How a nanobody's contact residues shape its predicted grip on a Pcc1-like protein

The target is the KEOPS complex Pcc1-like subunit from Candidatus Bathyarchaeota archaeon, shown here as a sequence that may be only one domain of the protein.

Target sequence: MERVDPSGPVYAEITIDLPGDLADVMEGSLAPEVERPTSERSQVEVVAGEGKLVIRIKASDVAALRAAVNSYLRWVGAILDVVGSIE

Starting binder, a nanobody: QVQLQESGGGLVQAGDSLRLSCAASGRTSSIRVMGWFRQAPGKEREFVAASGYYNHYADSVKGRFTISRNNAKNTVYLQMNSLKPEDTAVYYCVARDKYTTGWDADYFGDAYWGQGTQVTVSS

This is the structural model for those sequences.
């Protein structure tokens, strides 16, 4: 049985539908996290547009991919909590 | 849809300074990151500096080069002090419409690139 190459890059794309300007706010709030990575095992890009936030992740292996996905979803959740508490 | 125009390159002596400028035109409201790569003869393009949310520098230029940006003019500047012969290269302005973690040239394949300006540092 052919094994998955653990040294090959793996990818994920997360698309979140967000109303109005919230996608743009989220993009700006994530920028510091994107530009100061804690790991060399993943590369991330973030773009907002058309009511969507798109997070693209390239990781060296599945473990790195899982860690990055979890981190960004935690950040998104935390930012949404802050935005929801501001009037 | 974004066009980049570099200026400020030239021939200088080691120890001199130069300031590069790059003005963006077109659909500039989408630009998130502007920066500089360089390519010496016979070498691959390499990252020099970028201004996104933070300013980022290659290790080889930290302390000598300073990137700055005027968003109202859609212009990025590279102040290059204490120039060395090793800094000789074509310097390319780049712009991206997204924030990113990595700065390698292959990852910037979808960036907007300028035509380049030659910097030559003689001994």
């Amino acid at each position: 049985m052919e094994r998955v190459d653990p040294s090959g890059p793996v990818y994920a794309e997360i698309t979140i539908d967000l109303p109005g300007d919230l996608a743009d706010v989220m993009e700006g709030s994530l920028a510091p996290e994107v530009e100061r990575p804690t790991s060399e095992r993943s590369q991330v890009e973030v773009v907002a547009g058309e009511g969507k936030l798109v997070i693209r992740i390239k990781a060296s292996d599945v473990a790195a991919l899982r860690a990055a996905v979890n981190s960004y979803l935690r950040w998104v959740g935390a930012i949404l909590d802050v935005v929801g508490s501001i009037e | 849809q974004v066009q980049l125009q570099e200026s400020g390159g030239g021939l200088v002596q080691a120890g001199d300074s130069l300031r590069l400028s790059c003005a963006a035109s077109g659909r500039t409201s989408s630009i998130r990151v502007m920066g500089w790569f360089r390519q010496a003869p016979g070498k691959e393009r390499e990252f020099v500096a970028a201004s996104g949310y933070y300013n980022h520098y290659a290790d080889s230029v930290k302390g000598r080069f300073t990137i700055s940006r005027n968003n109202a003019k859609n212009t990025v500047y590279l102040q290059m002090n204490s120039l060395k012969p090793e800094d000789t290269a074509v310097y390319y302005c780049v712009a991206r419409d997204k924030y990113t973690t990595g700065w390698d040239a292959d990852y910037f394949g979808d960036a907007y690139w300028g035509q380049g300006t030659q910097v030559t540092v003689s001994s």

Structures and binding outcomes alike were computed; nobody has measured any of these affinities. Residues are counted straight along each chain as shown, not by an antibody numbering scheme.

The first variant paired two mutations in the starting design, R32K in CDR1 and Y107K in CDR3. The binder's R32 had formed a salt bridge with the target's E27, while Y107 had packed on Q43 and hydrogen-bonded to E45. What the pair did, basically, was sharply reduce predicted binding, so the starting design stayed the best. Neither new lysine could be placed with any confidence, which leaves no contacts to interpret. Lysine keeps the positive charge at 32 but removes the aromatic ring at 107, and nothing here separates the two effects.

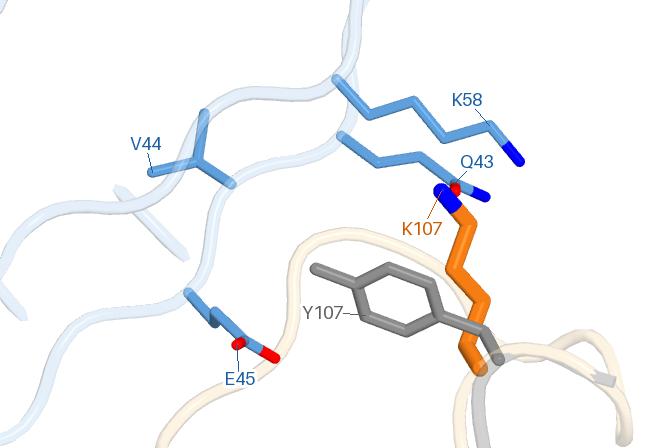
Y107K, with the old side chain in gray, the new one in orange and target residues Q43, V44, E45 and K58 in blue, the variant laid onto the earlier design's pose. These views use one predicted model apiece and draw its polar contacts as dashes; a bond that most other predictions lack is treated as absent in the text.

Next came T101S, again in the starting design. T101 sits in CDR3, where its side chain hydrogen-bonded to the backbone of the target's V34 and V44 and packed on Q43 and V44, while its own backbone paired with that of V44. In the T101S variant, the binder's predicted hold on the target was about the same, and the starting design was kept. S101 retained the backbone pairing and the side-chain hydrogen bond at V44, gave up the one at V34, and packed on P37 instead. The likely reason is that serine keeps the hydroxyl and loses only a methyl group.

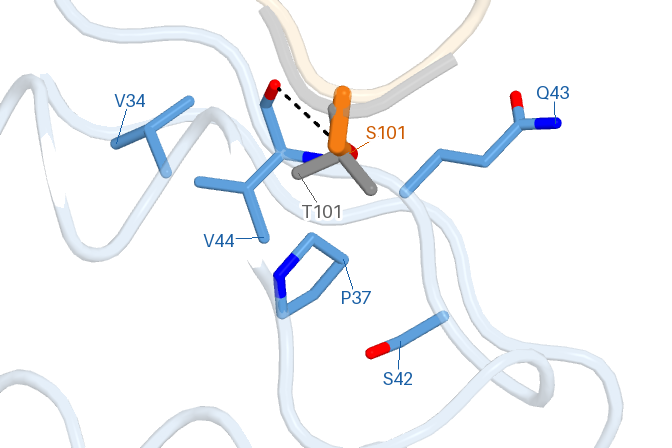
Close-up of T101S with target residues V34, P37, S42, Q43 and V44.

The third variant carried G102L, one position further along CDR3. G102 had made only a light contact with the target's Q43. The interface after this mutation was plausibly less stable, according to the prediction, and the starting design was retained. That came despite more contact: L102 packed on Q43, V44, E45 and K58, and the binder's Y99 gained V46. Y107 lost its packing on Q43, while D110 no longer sat close to the like-charged E45. A greasy side chain among mostly polar and charged neighbors may be a poor trade, though the contacts alone don't settle it.

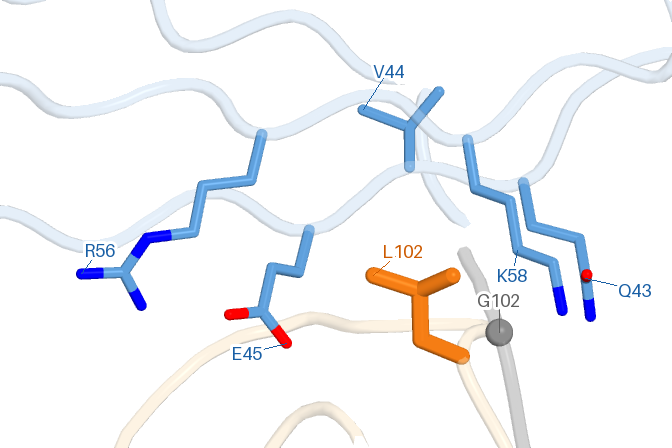
Close-up of G102L with target residues Q43, V44, E45, R56 and K58, the old binder laid onto the new pose.

K98G was then made in the starting design. K98, in CDR3, had packed on the target's E45 and V47 and formed a salt bridge with E45, but its positive charge also lay close to that of R56. Consider K98G: relative to the running best, the predicted affinity was raised, and this variant became the best design so far. G98 only grazed E27, V46 and V47. Around it, Y99 gained packing on V46, T100 on E45 and T101 on E35, although T101 lost its backbone pairing with V44, its side-chain hydrogen bond to the V34 backbone and its packing on Q43. Losing the salt bridge was evidently affordable in the model, perhaps because the crowding of like charges near R56 went with it.

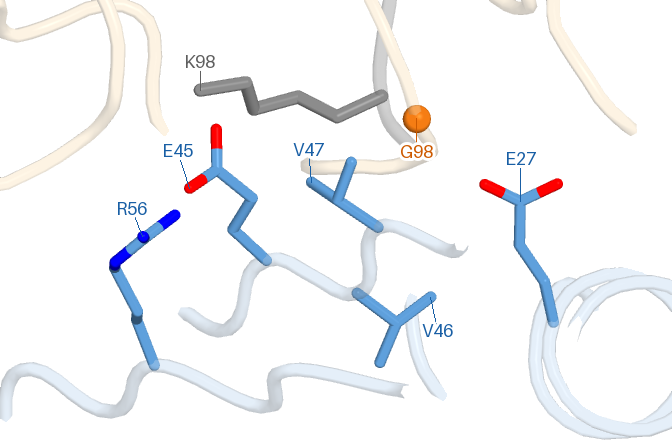
Close-up of K98G with target residues E27, E45, V46, V47 and R56.

Built on the K98G design, the next variant combined Y54R in CDR2 with Y99I in CDR3. Y54 had packed on the target's P32 and E35, with its backbone hydrogen-bonded to E35. Y99 had packed on E27, A31 and V46, with its backbone paired to that of V46. Introduce Y54R and Y99I together and what you got was a steep predicted decline in binding, so the K98G design stayed in place. R54 kept its backbone bond to E35, packed on E35 and R36, and reached the backbone of P32 with its side chain. I99 kept its backbone pairing and touched E27, A31, V34 and E35, but not V46. Two aromatic rings were gone at once, a plausible cost that can't be divided between them.

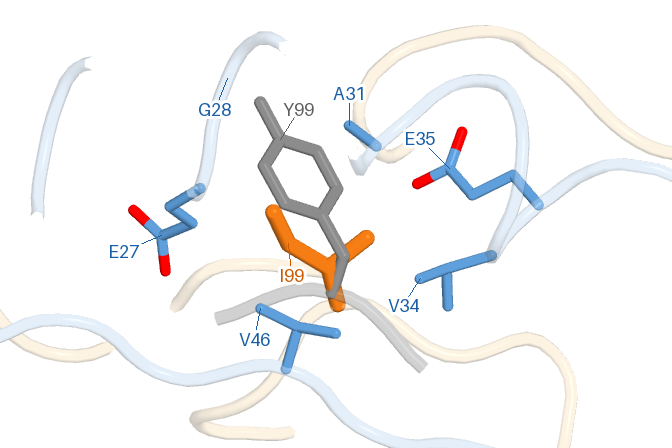
Close-up of Y99I with target residues E27, G28, A31, V34, E35 and V46.

Two CDR3 glycines changed together in the following variant, G102P and G109L. G102 had lightly touched the target's Q43, and the backbone of G109 had hydrogen-bonded to E45. What this pair did, basically, was reduce predicted binding, and the K98G design was kept. P102 had no lasting contact, while L109 kept the backbone bond and added packing on E45, V47 and R56. Elsewhere, T101 regained its backbone pairing with V44 and F108 packed on Y11 and I57, but Y54 lost its packing on E35, and Y107 lost both its packing on Y11 and its hydrogen bond to the backbone of A12. Proline stiffens a loop, which may have contributed, but the two mutations were never separated.

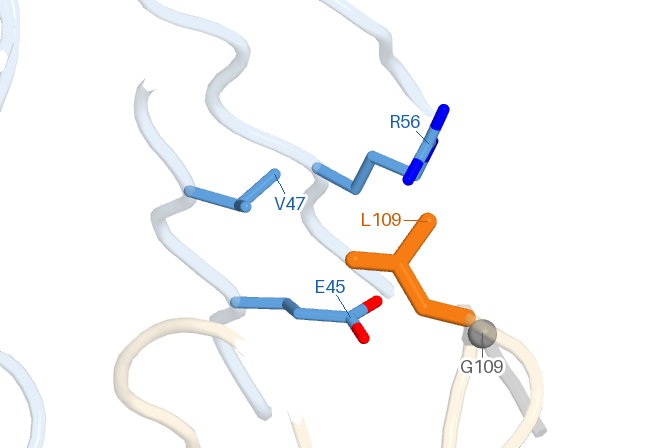
Close-up of G109L with target residues E45, V47 and R56.

Attention then moved to CDR2 with Y53I, made in the K98G design. Y53 had packed on the target's A31 and P32, and its backbone had hydrogen-bonded to E35. In the Y53I variant, the binder's predicted hold on the target was much weaker, and the best design so far did not change. I53 kept the backbone bond and the contact with A31, but packed on E35 rather than P32. Losing a flat aromatic ring beside that proline is the likely reason.

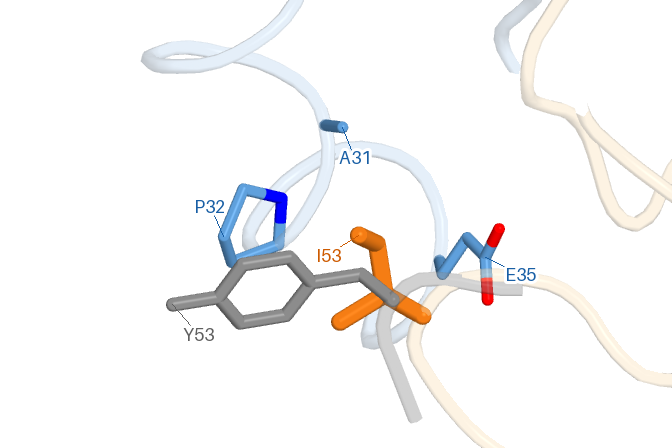
Close-up of Y53I with target residues A31, P32 and E35.

The neighboring tyrosine was replaced next, by Y54N in the K98G design. Y54 had packed on the target's P32 and E35 while its backbone hydrogen-bonded to E35. The interface after Y54N was plausibly less stable by the model's reckoning, and the variant was set aside. N54 held on to the backbone bond but lost the packing, and Y107 also lost its contact with I57. A small polar side chain probably cannot replace the ring's contact surface.

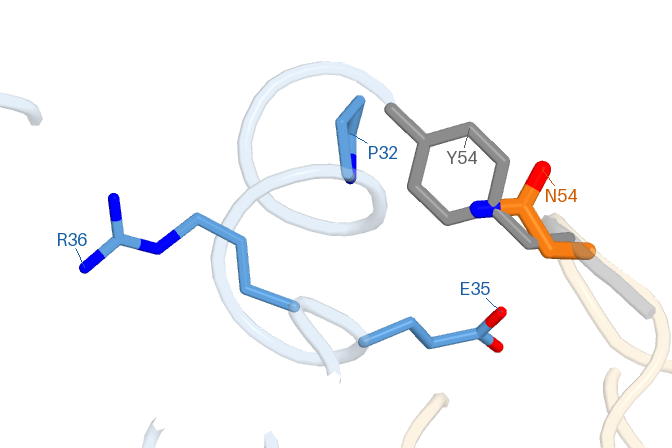
Close-up of Y54N with target residues P32, E35 and R36.

Y99G, also made in the K98G design, stripped the side chain from a central CDR3 position. Y99 had packed on the target's E27, A31 and V46 and paired backbone to backbone with V46. Consider Y99G: relative to the running best, the predicted affinity was lowered severely, and K98G remained the design to beat. The position of G99 could not be modelled reliably, so its remaining contacts are unknown. Glycine has no side chain to cover those three residues, and that is the simplest explanation.

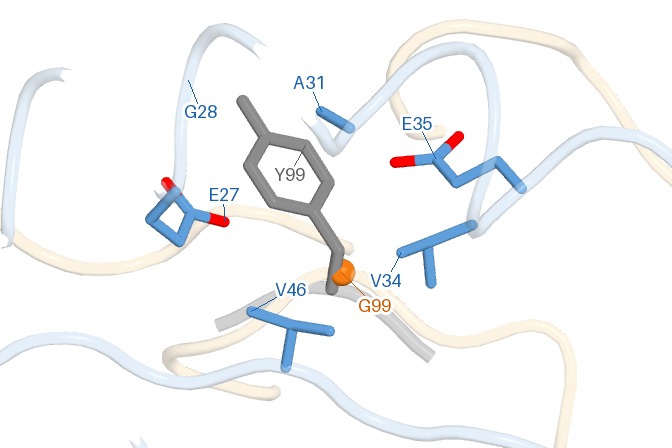
Close-up of Y99G with target residues E27, G28, A31, V34, E35 and V46.

Position 53 was then tried with a charged side chain, Y53K, in the K98G design. As before, Y53 packed on the target's A31 and P32, with a backbone hydrogen bond to E35. Introduce Y53K and what you got was a large predicted decline in binding, and the variant was not carried forward. K53 kept the backbone bond and packed on A31 and E35, but lost P32, and Y107 lost I57. Lysine's positive charge near the acidic E35 apparently did not make up for the missing ring.

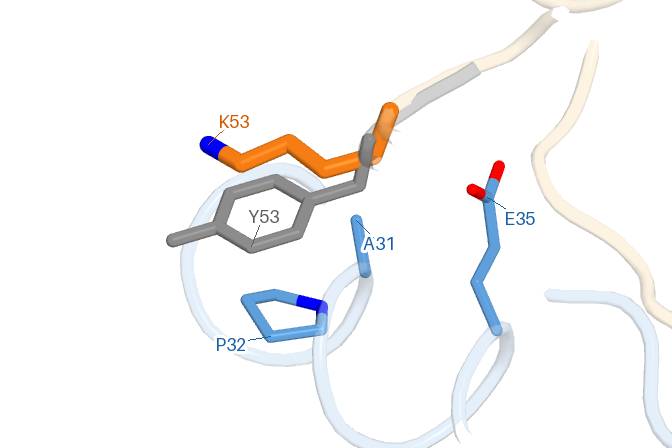
Close-up of Y53K with target residues A31, P32 and E35.

A gentler change at the same position, Y53F, came together with D97Y in CDR3, again in the K98G design. Y53 made the contacts just described, and D97 had only brushed the target's E45 and V47. What the two mutations did, basically, was reduce predicted binding, and the best design so far stayed as it was. F53 reproduced the old contacts in full, including A31, P32 and the backbone bond to E35. Y97 touched E27 only slightly, and Y99 lost its packing on V46. The loss could come from the missing hydroxyl at 53, the bulk added at 97, or both.

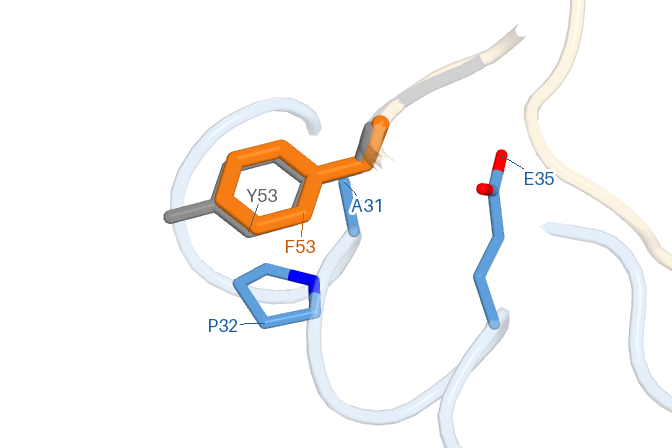
Close-up of Y53F with target residues A31, P32 and E35.

T101S was now tried a second time, in the K98G design rather than the starting one. In this setting T101 had a different role, packing on the target's E35 without pairing to V44. In the T101S variant, the binder's predicted hold on the target was stronger, and the design carrying both K98G and T101S became the best so far. S101 packed on P37, paired its backbone with that of V44, and hydrogen-bonded to the V44 backbone through its side chain. D104 also gained packing on K58. The smaller serine may fit more easily against this strand; in the starting design, threonine had already made the V44 bonds, which could be why the same swap changed little there.

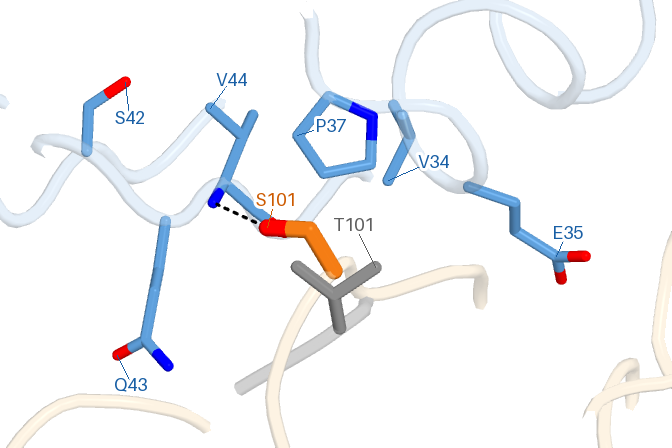
Close-up of T101S with target residues V34, E35, P37, S42, Q43 and V44.

S30T followed in CDR1, built on the updated design. S30 had made only slight contact with the target's A48. The interface after S30T was plausibly about as stable as before, on the model's estimate, and the existing best was kept. T30 made no lasting contact with the target. One extra methyl group at the edge of the interface would be expected to matter little.

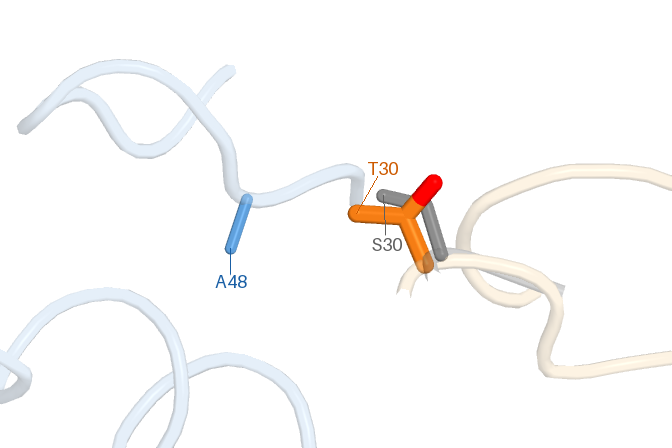
Close-up of S30T with target residue A48.

G52R put a long, charged side chain into CDR2 of the same design. G52 had touched the target's E35 only lightly. Consider G52R: relative to the running best, the predicted affinity was lowered by a wide margin, and the mutation was dropped. R52 had no dependable position in the model, so its contacts can't be described. An arginine might have been expected to suit an acidic neighbor, so its size, next to Y53 and Y54, is the likelier problem.

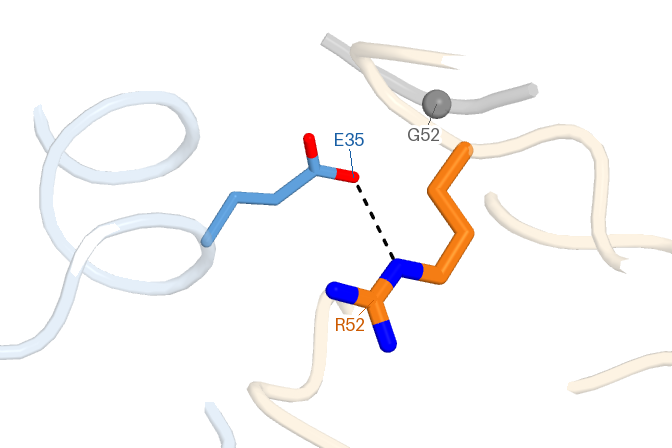
Close-up of G52R with target residue E35.

The next variant joined W103Y and Y107S, both in CDR3, in the design with K98G and T101S. W103 had no lasting contact with the target, while Y107 had packed on Y11 and R56 and used its side chain to hydrogen-bond to the backbone of A12. Introduce the two together and what you got was a predicted improvement in binding, and both were carried forward. Y103 lightly touched E35, and S107 hydrogen-bonded to Q43. Y99 gained packing on E35 and S101 on V34, whereas T100 lost its packing on E45 and its side-chain bond to the V44 backbone, and D104 lost K58. A short polar side chain suits the polar Q43, but the gain belongs to the pair, since neither mutation was tested alone.

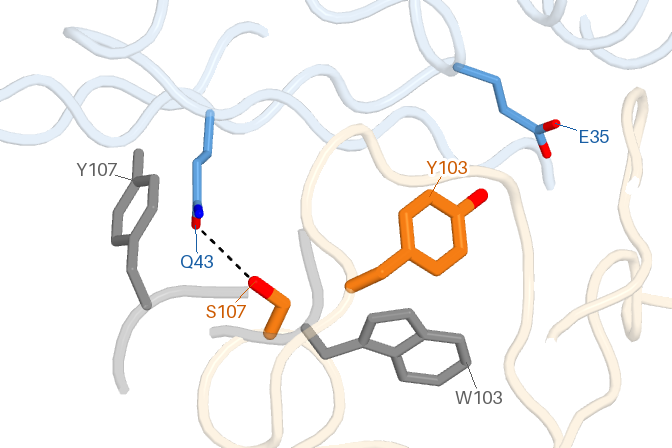
Close-up of Y107S and W103Y with target residues E35 and Q43, the old binder laid onto the new pose.

R96D and S101N were then made together in this newer design. R96, in CDR3, had packed on the target's E45 and formed a salt bridge with it. S101 had packed on V34, paired its backbone with that of V44, and hydrogen-bonded to the V44 backbone through its side chain. What the pair did, basically, was drastically reduce predicted binding, and the best design so far stood. Neither new residue was placed reliably. Swapping a positive charge for a negative one opposite E45 would be expected to turn attraction into repulsion, although the share owed to S101N is unknown.

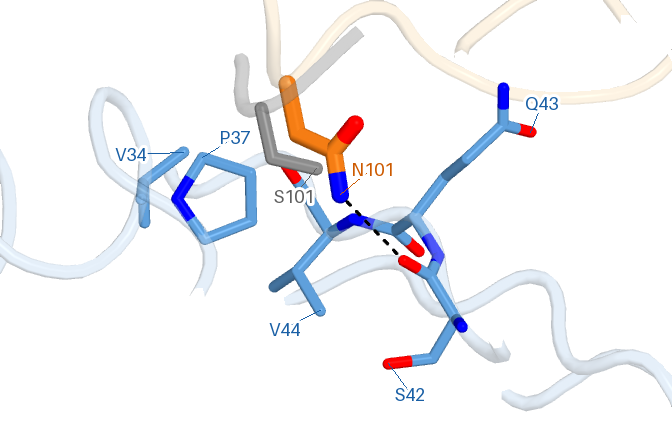
Close-up of S101N with target residues V34, P37, S42, Q43 and V44.

T100Y enlarged a CDR3 side chain in the same design. T100 had made slight contacts with the target's V34, E35, V44 and E45. In the T100Y variant, the binder's predicted hold on the target was weaker, and the mutation was not kept. Y100 packed on E45, but S107 lost its hydrogen bond to Q43. The larger side chain may have disturbed its neighbors, making one new contact a poor exchange.

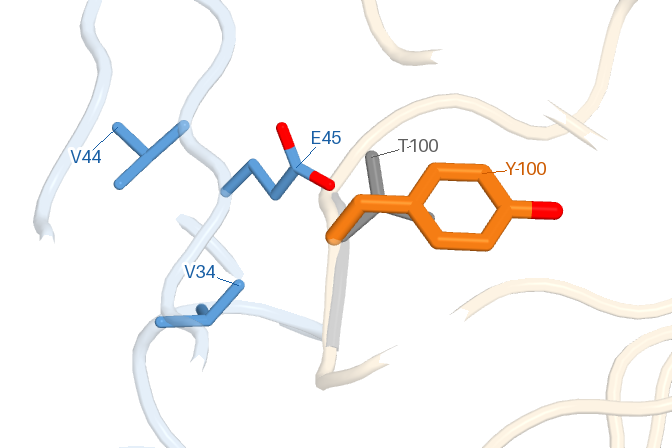
Close-up of T100Y with target residues V34, V44 and E45.

Two adjacent CDR3 residues changed next, G98R and Y99F, in the same design. G98 had only skimmed the target's E27, V46 and V47. Y99 had packed on E27, A31, V34, E35 and V46, with its backbone paired to V46. The interface after G98R and Y99F was plausibly less stable, again by prediction, so the pair was rejected. R98 packed on E45 and V47 and formed a salt bridge with E45, but it also brought a positive charge close to R56. F99 kept the backbone pairing and packed on E27 and A31 alone, while R96 lost its packing on E45 and S101 lost V34. The like charges near R56 may have hurt, but the effect of Y99F can't be separated out.

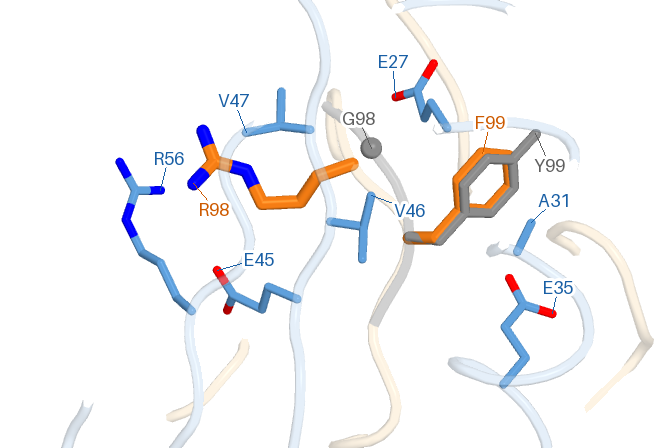
Close-up of Y99F and G98R with target residues E27, A31, E35, E45, V46, V47 and R56.

Finally, Y99L was made on its own in that design, where Y99 had the same broad set of contacts. Consider Y99L: relative to the running best, the predicted affinity was lowered, and the mutation was not adopted. L99 kept the backbone pairing with V46 and still packed on E27, A31, V34 and V46, losing only E35. Since most of the contacts survived, the missing aromatic ring and its hydroxyl are the likeliest source of the loss.

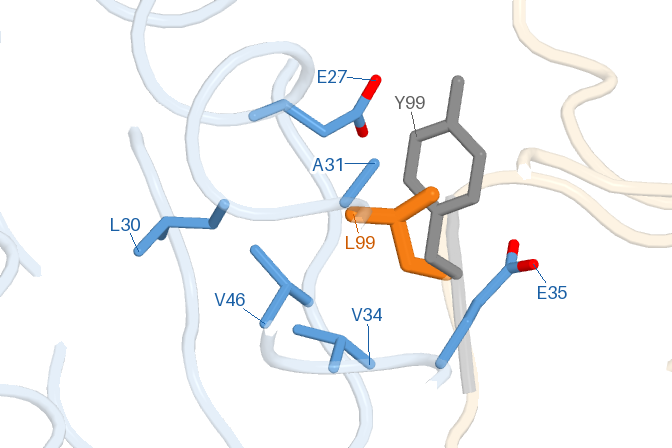
Close-up of Y99L with target residues E27, L30, A31, V34, E35 and V46.

The overall best design was therefore the one carrying K98G, T101S, W103Y and Y107S, and it was predicted to bind far better than the starting nanobody.

Final binder: QVQLQESGGGLVQAGDSLRLSCAASGRTSSIRVMGWFRQAPGKEREFVAASGYYNHYADSVKGRFTISRNNAKNTVYLQMNSLKPEDTAVYYCVARDGYTSGYDADSFGDAYWGQGTQVTVSS

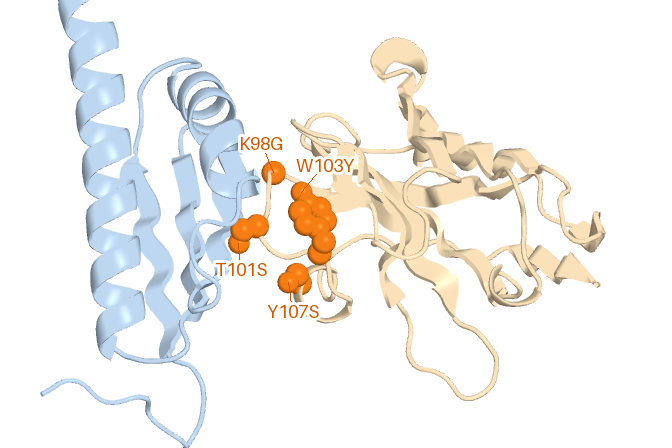
The whole final complex, target in pale blue and binder in pale orange, with the side chains that differ from the start as orange spheres.

What the predictions favor for this target is, first, a set of tyrosines facing its helix and the turn that follows. Y99 is the central one, covering E27, A31, V34, E35 and V46. Glycine and leucine each cost predicted binding there, and isoleucine and phenylalanine did no better in combination with other mutations. Y53, against A31 and P32, is similar: isoleucine and lysine were both strongly disfavored, and phenylalanine appeared only in a losing pair. Y54 adds cover over P32, E35 and R36, and asparagine could not replace it. In all three places, keeping the backbone hydrogen bond was not enough to rescue a substitution.

Second, the target's acidic residues call for positive charge in the right places. In the final model R32 forms salt bridges with D24 and E27, and R96 forms one with E45. Their replacements were tested only alongside other mutations, so the case for them rests mainly on charge. More positive charge is not automatically better: at position 98, near the target's R56, glycine was favored over lysine, and arginine returned only in a losing pair.

Third, the target's strand around Q43 and V44 seems to want small, polar side chains. Serine at 101 bonds with the V44 backbone, and its advantage over threonine appeared only once K98G was in place. Serine at 107 reaches Q43, though its benefit came jointly with W103Y. Bulk is best avoided at 52, 100 and 102, where arginine, tyrosine and leucine respectively lowered predicted binding. Extra contacts did not reliably help; the predictions reward a side chain that suits its neighbors and leaves the surrounding loop undisturbed.